The target is a bacterial HicA family toxin of a type II toxin-antitoxin system.

Target sequence: MRMPRDISGSELTKLLNKFGYVSIRQTGSHIRLTTQQNGEHSITIPYHNPLRVGTLSAILADVANHLGFTKDELMRKLFEE

Starting minibinder sequence: DEEMRLLSEFNRRGDRVMDFAFDVEEAGGSTDEVHRRLLAVRRELMEKYGRNPRYRELMDDFIEDFMPQ

Predicted structure:
Amino acid sequence: MRMPRDISGSELTKLLNKFGYVSIRQTGSHIRLTTQQNGEHSITIPYHNPLRVGTLSAILADVANHLGFTKDELMRKLFEE
Amino acid sequence: DEEMRLLSEFNRRGDRVMDFAFDVEEAGGSTDEVHRRLLAVRRELMEKYGRNPRYRELMDDFIEDFMPQ
């Protein structure tokens, strides 16, 4: 699956809610999300629009590793469902 | 694989800097030290991974997006 080119940090935050990621801390520049699904895990997302490919790749790799998905599987669940 | 290792290191180091950044921004302080710490992370990882142009691109993307305004 191709990495989306137009997703913002705000949009990614909303999509990750599917896996229980909710805001626990935020500034005007960044948001900290945490989930309890498959154990506690926290990530930080910048509010950049759009997120650069390397940034999105890093965040998705971290989330996929926590949830036990490959990055491709996570991308399908977030962007094709 | 090596790309996943790089991304994991960026995530871990970046999270520690972002903990500091949240504190500074909530207090209304300057983000100059946040910039310095992010650039230090970039510099250190560039020593390990910087000969690969793809990894340079990934690191630059990450730093650019996480740098507070």
């Amino acid at each position: 699956m191709r990495m989306p080119r137009d997703i913002s940090g705000s949009e990614l935050t909303k999509l990750l809610n599917k896996f229980g990621y909710v805001s626990i801390r935020q500034t005007g520049s960044h948001i900290r999300l945490t989930t309890q699904q498959n154990g506690e895990h926290s990530i930080t997302i910048p509010y950049h629009n759009p997120l650069r490919v390397g940034t999105l790749s890093a965040i998705l790799a971290d989330v996929a590793n926590h949830l036990g998905f490959t990055k491709d599987e996570l991308m399908r669940k977030l962007f094709e469902e | 694989d090596e790309e996943m290792r790089l991304l994991s290191e960026f995530n871990r180091r970046g999270d520690r800097v972002m903990d500091f950044a949240f504190d500074v921004e909530e207090a209304g302080g300057s983000t100059d030290e946040v910039h310095r710490r992010l650039l230090a992370v970039r510099r250190e990882l560039m020593e390990k991974y910087g000969r690969n142009p793809r990894y340079r691109e990934l690191m630059d993307d990450f730093i650019e997006d996480f740098m507070p305004q």

Every structure and binding outcome described here is a computational prediction, not a measurement.

## Candidate 1: D15→G

D15→G is predicted to be neutral, and the starting design remains the current lead. In the binder's first helix, D15 forms a salt bridge with target R32 but also lies near the negatively charged target D62. Glycine hardly reaches R32. Removing an attraction and a repulsion together may leave the balance about even.

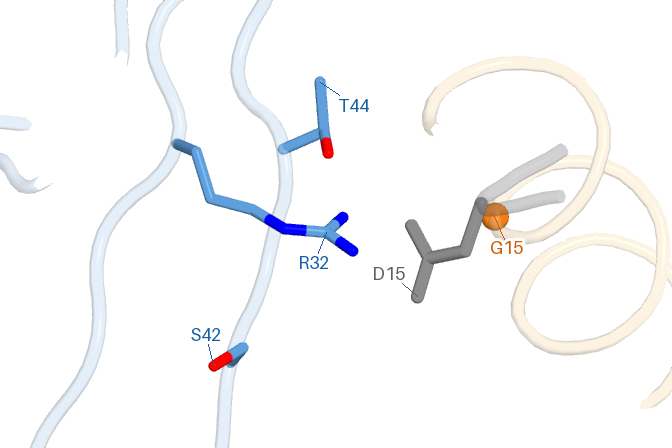
D15→G near target R32, S42 and T44, with the old side chain in gray, the new residue in orange and the target residues in blue. Throughout, dashed lines are the polar contacts of just the one model drawn; the discussion ignores those that don't recur across predictions.

## Candidate 2: D61→Q

Predicted affinity holds steady with D61→Q, which is not kept. Binder D61, in the third helix, rests against target R52 and G54, hydrogen-bonds to the G54 backbone, and bonds through its own backbone to target T55. Glutamine preserves all this and adds a hydrogen bond to the backbone of target V53. The negative charge therefore seems dispensable when another polar group takes over.

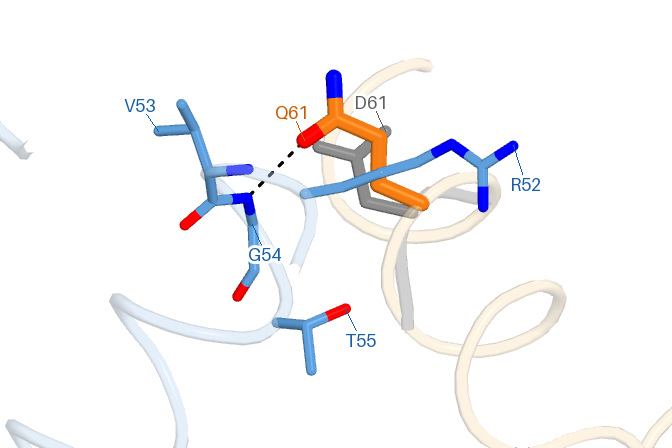
D61→Q beside target R52, V53, G54 and T55.

## Candidate 3: F66→Y

F66→Y is predicted to be tolerated, without displacing the current lead. Near the end of the binder's third helix, F66 lies against target H30, T44, P46 and T55. Tyrosine gains a hydrogen bond to the T44 backbone and loses the packing with H30, though its backbone still bonds to that histidine. A hydroxyl must give up water to bond at an interface, which may explain why it earns nothing here.

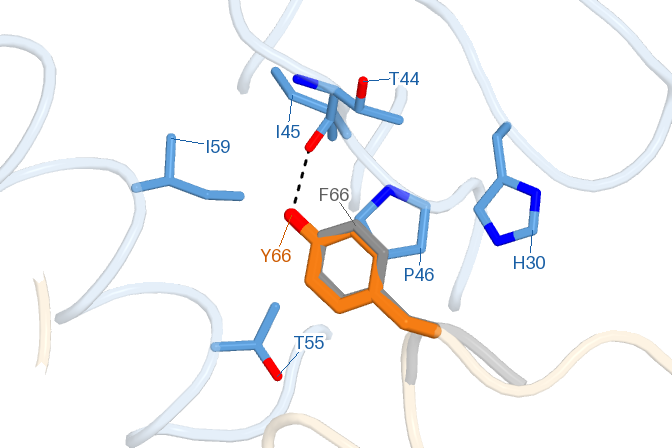
F66→Y among target H30, T44, P46 and T55.

## Candidate 4: N11→Y

With N11→Y, predicted affinity is about the same, so asparagine stays. Binder N11, in the first helix, touches target A58 and D62 and hydrogen-bonds to the A58 backbone. The longer tyrosine also reaches target I43 and I59 and bonds to the backbone of target T44 instead. Contacts shift elsewhere too: binder M4 and S8 gain some, while binder F62 and F66 lose some. The gains and losses may simply cancel.

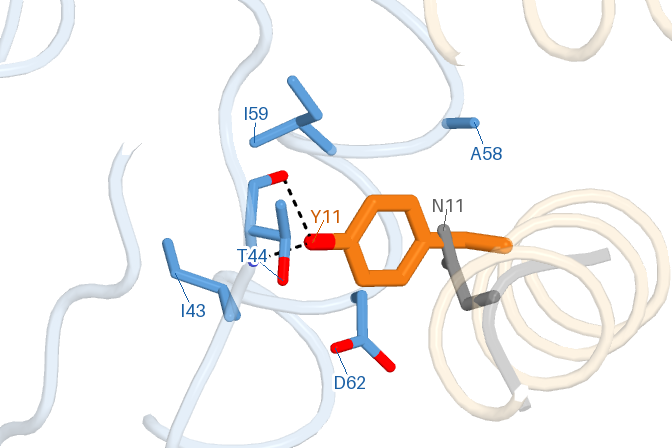
N11→Y with target I43, T44, A58, I59 and D62.

## Candidate 5: Q69→S

The mutation Q69→S is predicted to be neutral and is left behind. This is the binder's last residue, in a loop, and either side chain only grazes target S29. Binder D61 picks up a hydrogen bond to the backbone of target V53, with no evident benefit. Chain ends are often mobile, and this one probably contributes little.

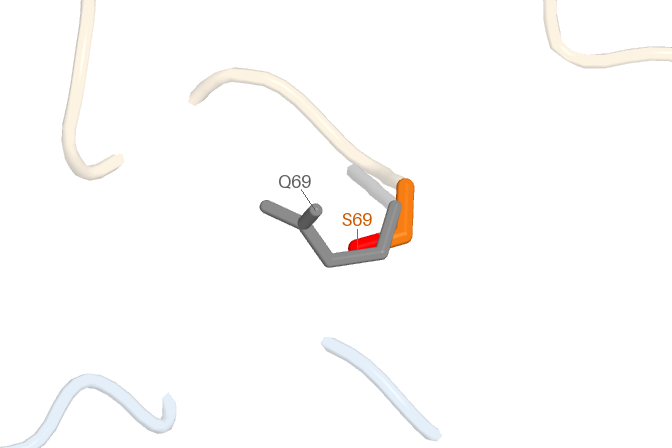
Q69→S, with no target residue near enough to be drawn.

## Candidate 6: F10→M

Predicted affinity rises sharply with F10→M, and this candidate becomes the current lead. F10, in the binder's first helix, has no consistent contact with the target, and methionine only brushes target A58. Binder D61 gains the hydrogen bond to the backbone of target V53, but that also appeared with the neutral Q69→S.

The contacts do not explain so large a gain. One possibility is that flexible methionine fits between the binder's helices better than a rigid ring, letting neighboring residues settle against the target.

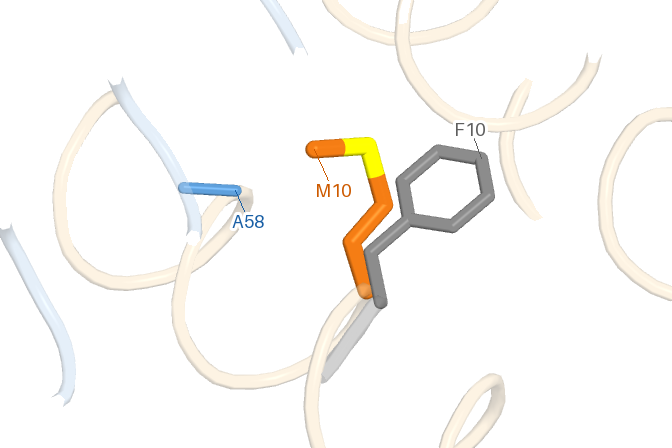
F10→M near target A58.

## Candidate 7: L7→D

L7→D is predicted to be strongly damaging and is discarded. Early in the binder's first helix, L7 covers S57, A58 and A61 on a target helix. Aspartate exchanges that packing for a hydrogen bond to S57 and a salt bridge with target K71. The alanines offer a nonpolar surface suited to leucine, and the new polar bonds probably cannot repay the cost of uncovering it and placing a charge beside it.

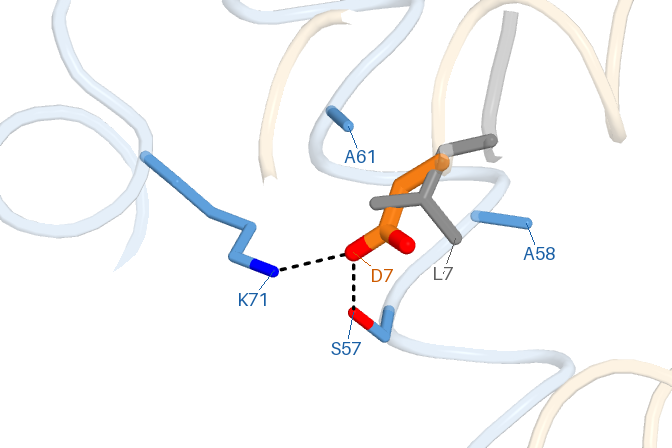
L7→D facing target S57, A58, A61 and K71.

## Candidate 8: F66→M

F66→M leaves predicted affinity essentially unchanged, and the current lead keeps phenylalanine. Methionine maintains the binder's backbone hydrogen bond to target H30 and still lies against target T44 and P46, but loses touch with target T55. Together with the tyrosine result, this suggests that a sizable, mostly nonpolar side chain is sufficient here, aromatic or not.

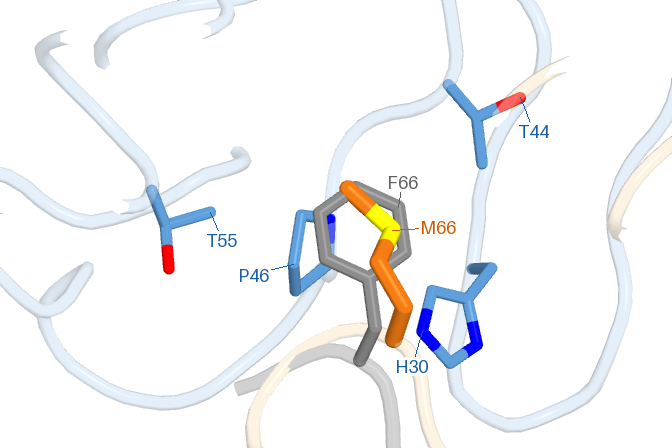
F66→M beside target H30, T44, P46 and T55.

## Candidate 9: D23→E

D23→E is predicted to be tolerated but offers no gain, so it is not carried forward. Binder D23, late in the first helix, forms a salt bridge with target R25, whereas the longer glutamate makes only marginal contact. Binder E26 also pairs with R25, which may be why loosening this bridge costs so little.

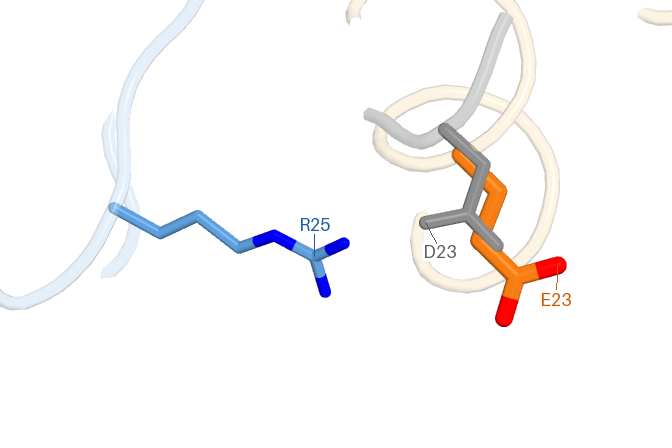
D23→E next to target R25.

## Candidate 10: D65→V

Predicted affinity falls steeply with D65→V, and the current lead stands. From the binder's third helix, D65 nestles among target H48, R52 and T55, forming a salt bridge with R52 and hydrogen bonds to T55 and the R52 backbone. Valine touches target P46 and T55 and bonds through its backbone to target H30, but its side chain can replace none of those polar interactions.

The disturbance also reaches the first helix, where binder L7 loses target A58 and A61. This suggests that the D65 network helps position the whole binder.

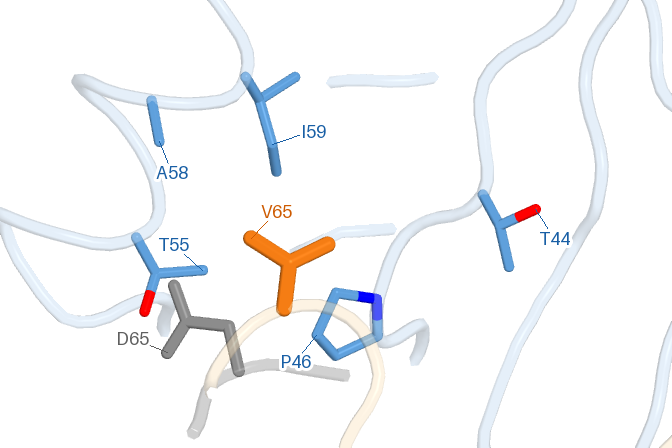
D65→V with target T44, P46, T55, A58 and I59, the old binder superimposed on the new pose.

## Candidate 11: L58→F

L58→F is predicted to be neutral and is not adopted. Leucine and phenylalanine both lean on target G54 from the binder's third helix, so the added bulk finds no new partner. Elsewhere, salt bridges form from binder E3 to target K71 and from binder R12 to target D62, and binder N11 moves its hydrogen bond from target A58 to D62. Surface charge pairs compete with water, which may be why these add little.

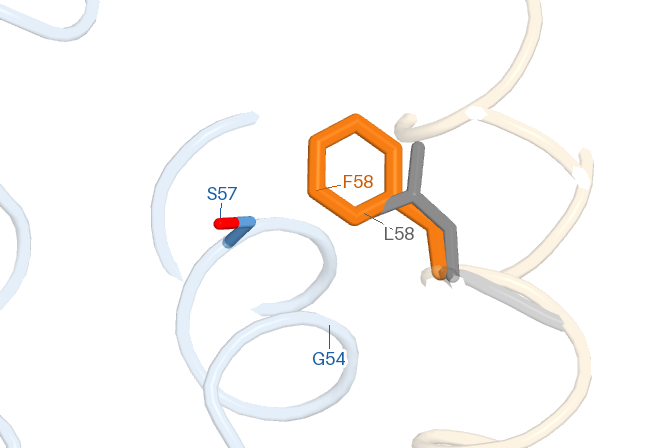
L58→F near target G54 and S57.

## Candidate 12: S8→V

S8→V is predicted to be advantageous, and it joins F10→M in the current lead. Serine at this position in the binder's first helix makes no lasting contact with the target. Valine sits against target A61 and N65, extending the patch covered by binder M4 and L7.

Nearby, binder N11 now touches target I59 and shifts its hydrogen bond to target D62, which also pairs with binder R12. Those D62 bonds appeared without benefit in the previous candidate, so the added packing is the likelier source of the gain.

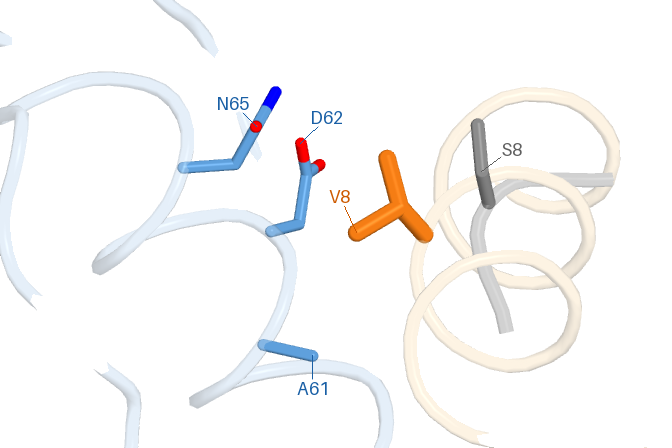
S8→V facing target A61, D62 and N65.

## Candidate 13: D61→I

D61→I is predicted to be severely deleterious and is dropped. In the current lead, binder D61 hydrogen-bonds to the backbone of target V53 and G54, at the start of a helix where backbone NH groups typically need partners. The isoleucine variant cannot be placed reliably on the target, so its contacts are unknown. Since glutamine was tolerated, the likely problem is the loss of hydrogen bonding or the branched shape, more than the missing charge.

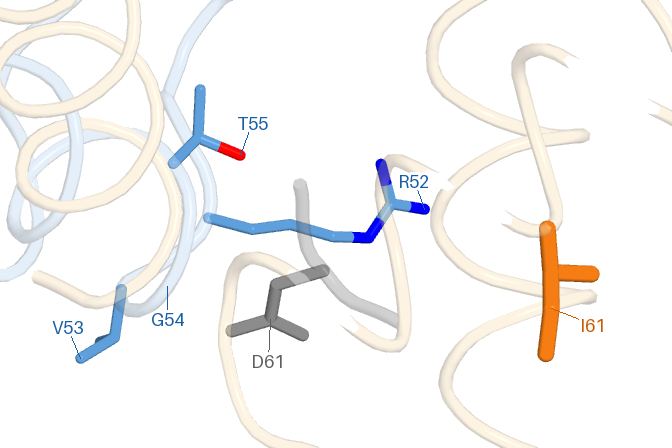
D61→I with target R52, V53, G54 and T55, the variant superimposed on the earlier design's pose.

## Candidate 14: D15→N

Predicted affinity hardly moves with D15→N, so aspartate is retained. In the current lead, binder D15 forms its salt bridge with target R32, touches target I43, and hydrogen-bonds to the side chain and backbone of target T44. Asparagine keeps the I43 and T44 contacts, bonds to the backbone of target S42, and uses its own backbone to bond to R32. As with glycine, the salt bridge appears expendable.

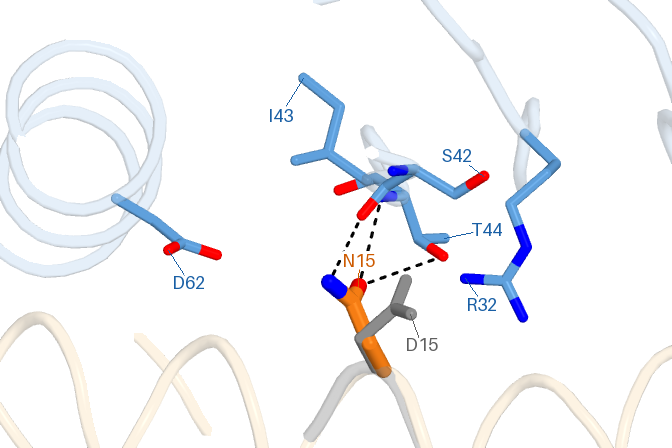
D15→N among target R32, S42, I43, T44 and D62.

## Candidate 15: D15→P

D15→P is predicted to be highly damaging, leaving the current lead in place. Proline still touches target T44, but the hydrogen bonds to it and the salt bridge with target R32 are gone. Lost contacts are probably not the whole reason, because glycine made almost none and was tolerated, albeit in the starting design. Proline lacks the backbone NH that a helix relies on, and it plausibly distorts the middle of the binder's first helix.

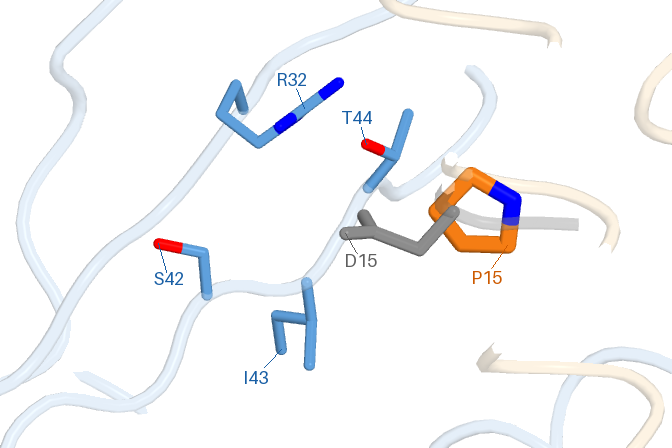
D15→P near target R32, S42, I43 and T44.

## Candidate 16: N11→S

N11→S is predicted to be neutral and is not taken up. Like asparagine, serine at this binder position touches target A58 and D62 and hydrogen-bonds to D62, though it no longer reaches target I59. Small packing changes elsewhere run in both directions. With both serine and tyrosine tolerated, the position seems undemanding about size.

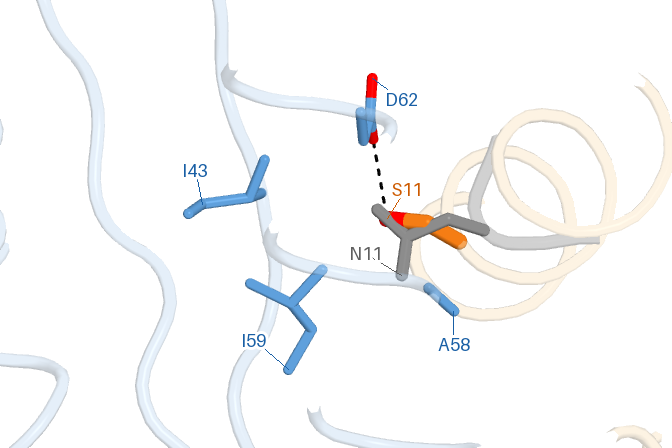
N11→S with target I43, A58, I59 and D62.

## The best design and what the target favors

The best design overall is candidate 12, which carries F10→M + S8→V. Its predicted affinity is far above that of the starting design, and its interface is modelled with confidence.

Final sequence: DEEMRLLVEMNRRGDRVMDFAFDVEEAGGSTDEVHRRLLAVRRELMEKYGRNPRYRELMDDFIEDFMPQ

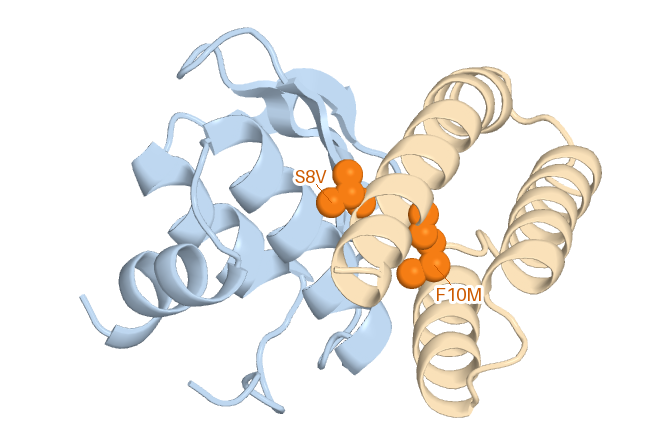
The whole final complex, with the target in pale blue, the binder in pale orange and the side chains from F10→M + S8→V as orange spheres.

The predictions favor nonpolar side chains early in the binder's first helix, where M4, L7 and V8 cover the target helix around A58 and A61. They also strongly favor methionine over phenylalanine at binder position 10, although it scarcely meets the target.

In the binder's third helix, they favor polar side chains facing target R52 to T55: aspartate or glutamine at position 61, and aspartate at 65. Next door, binder position 66 accepts phenylalanine, tyrosine or methionine against target T44 and P46.

Along the target's strands, binder M18 and F22 supply packing, while binder D19 and E26 pair with target R32 and R25, respectively. These positions were not varied, so their importance is inferred from contacts alone. Binder positions 11, 15, 23, 58 and 69 allow some latitude, and an extra hydrogen bond or salt bridge is no assurance of higher predicted affinity.

The predictions argue against an acidic residue at binder position 7, branched nonpolar residues at 61 or 65, and proline within the first helix at 15.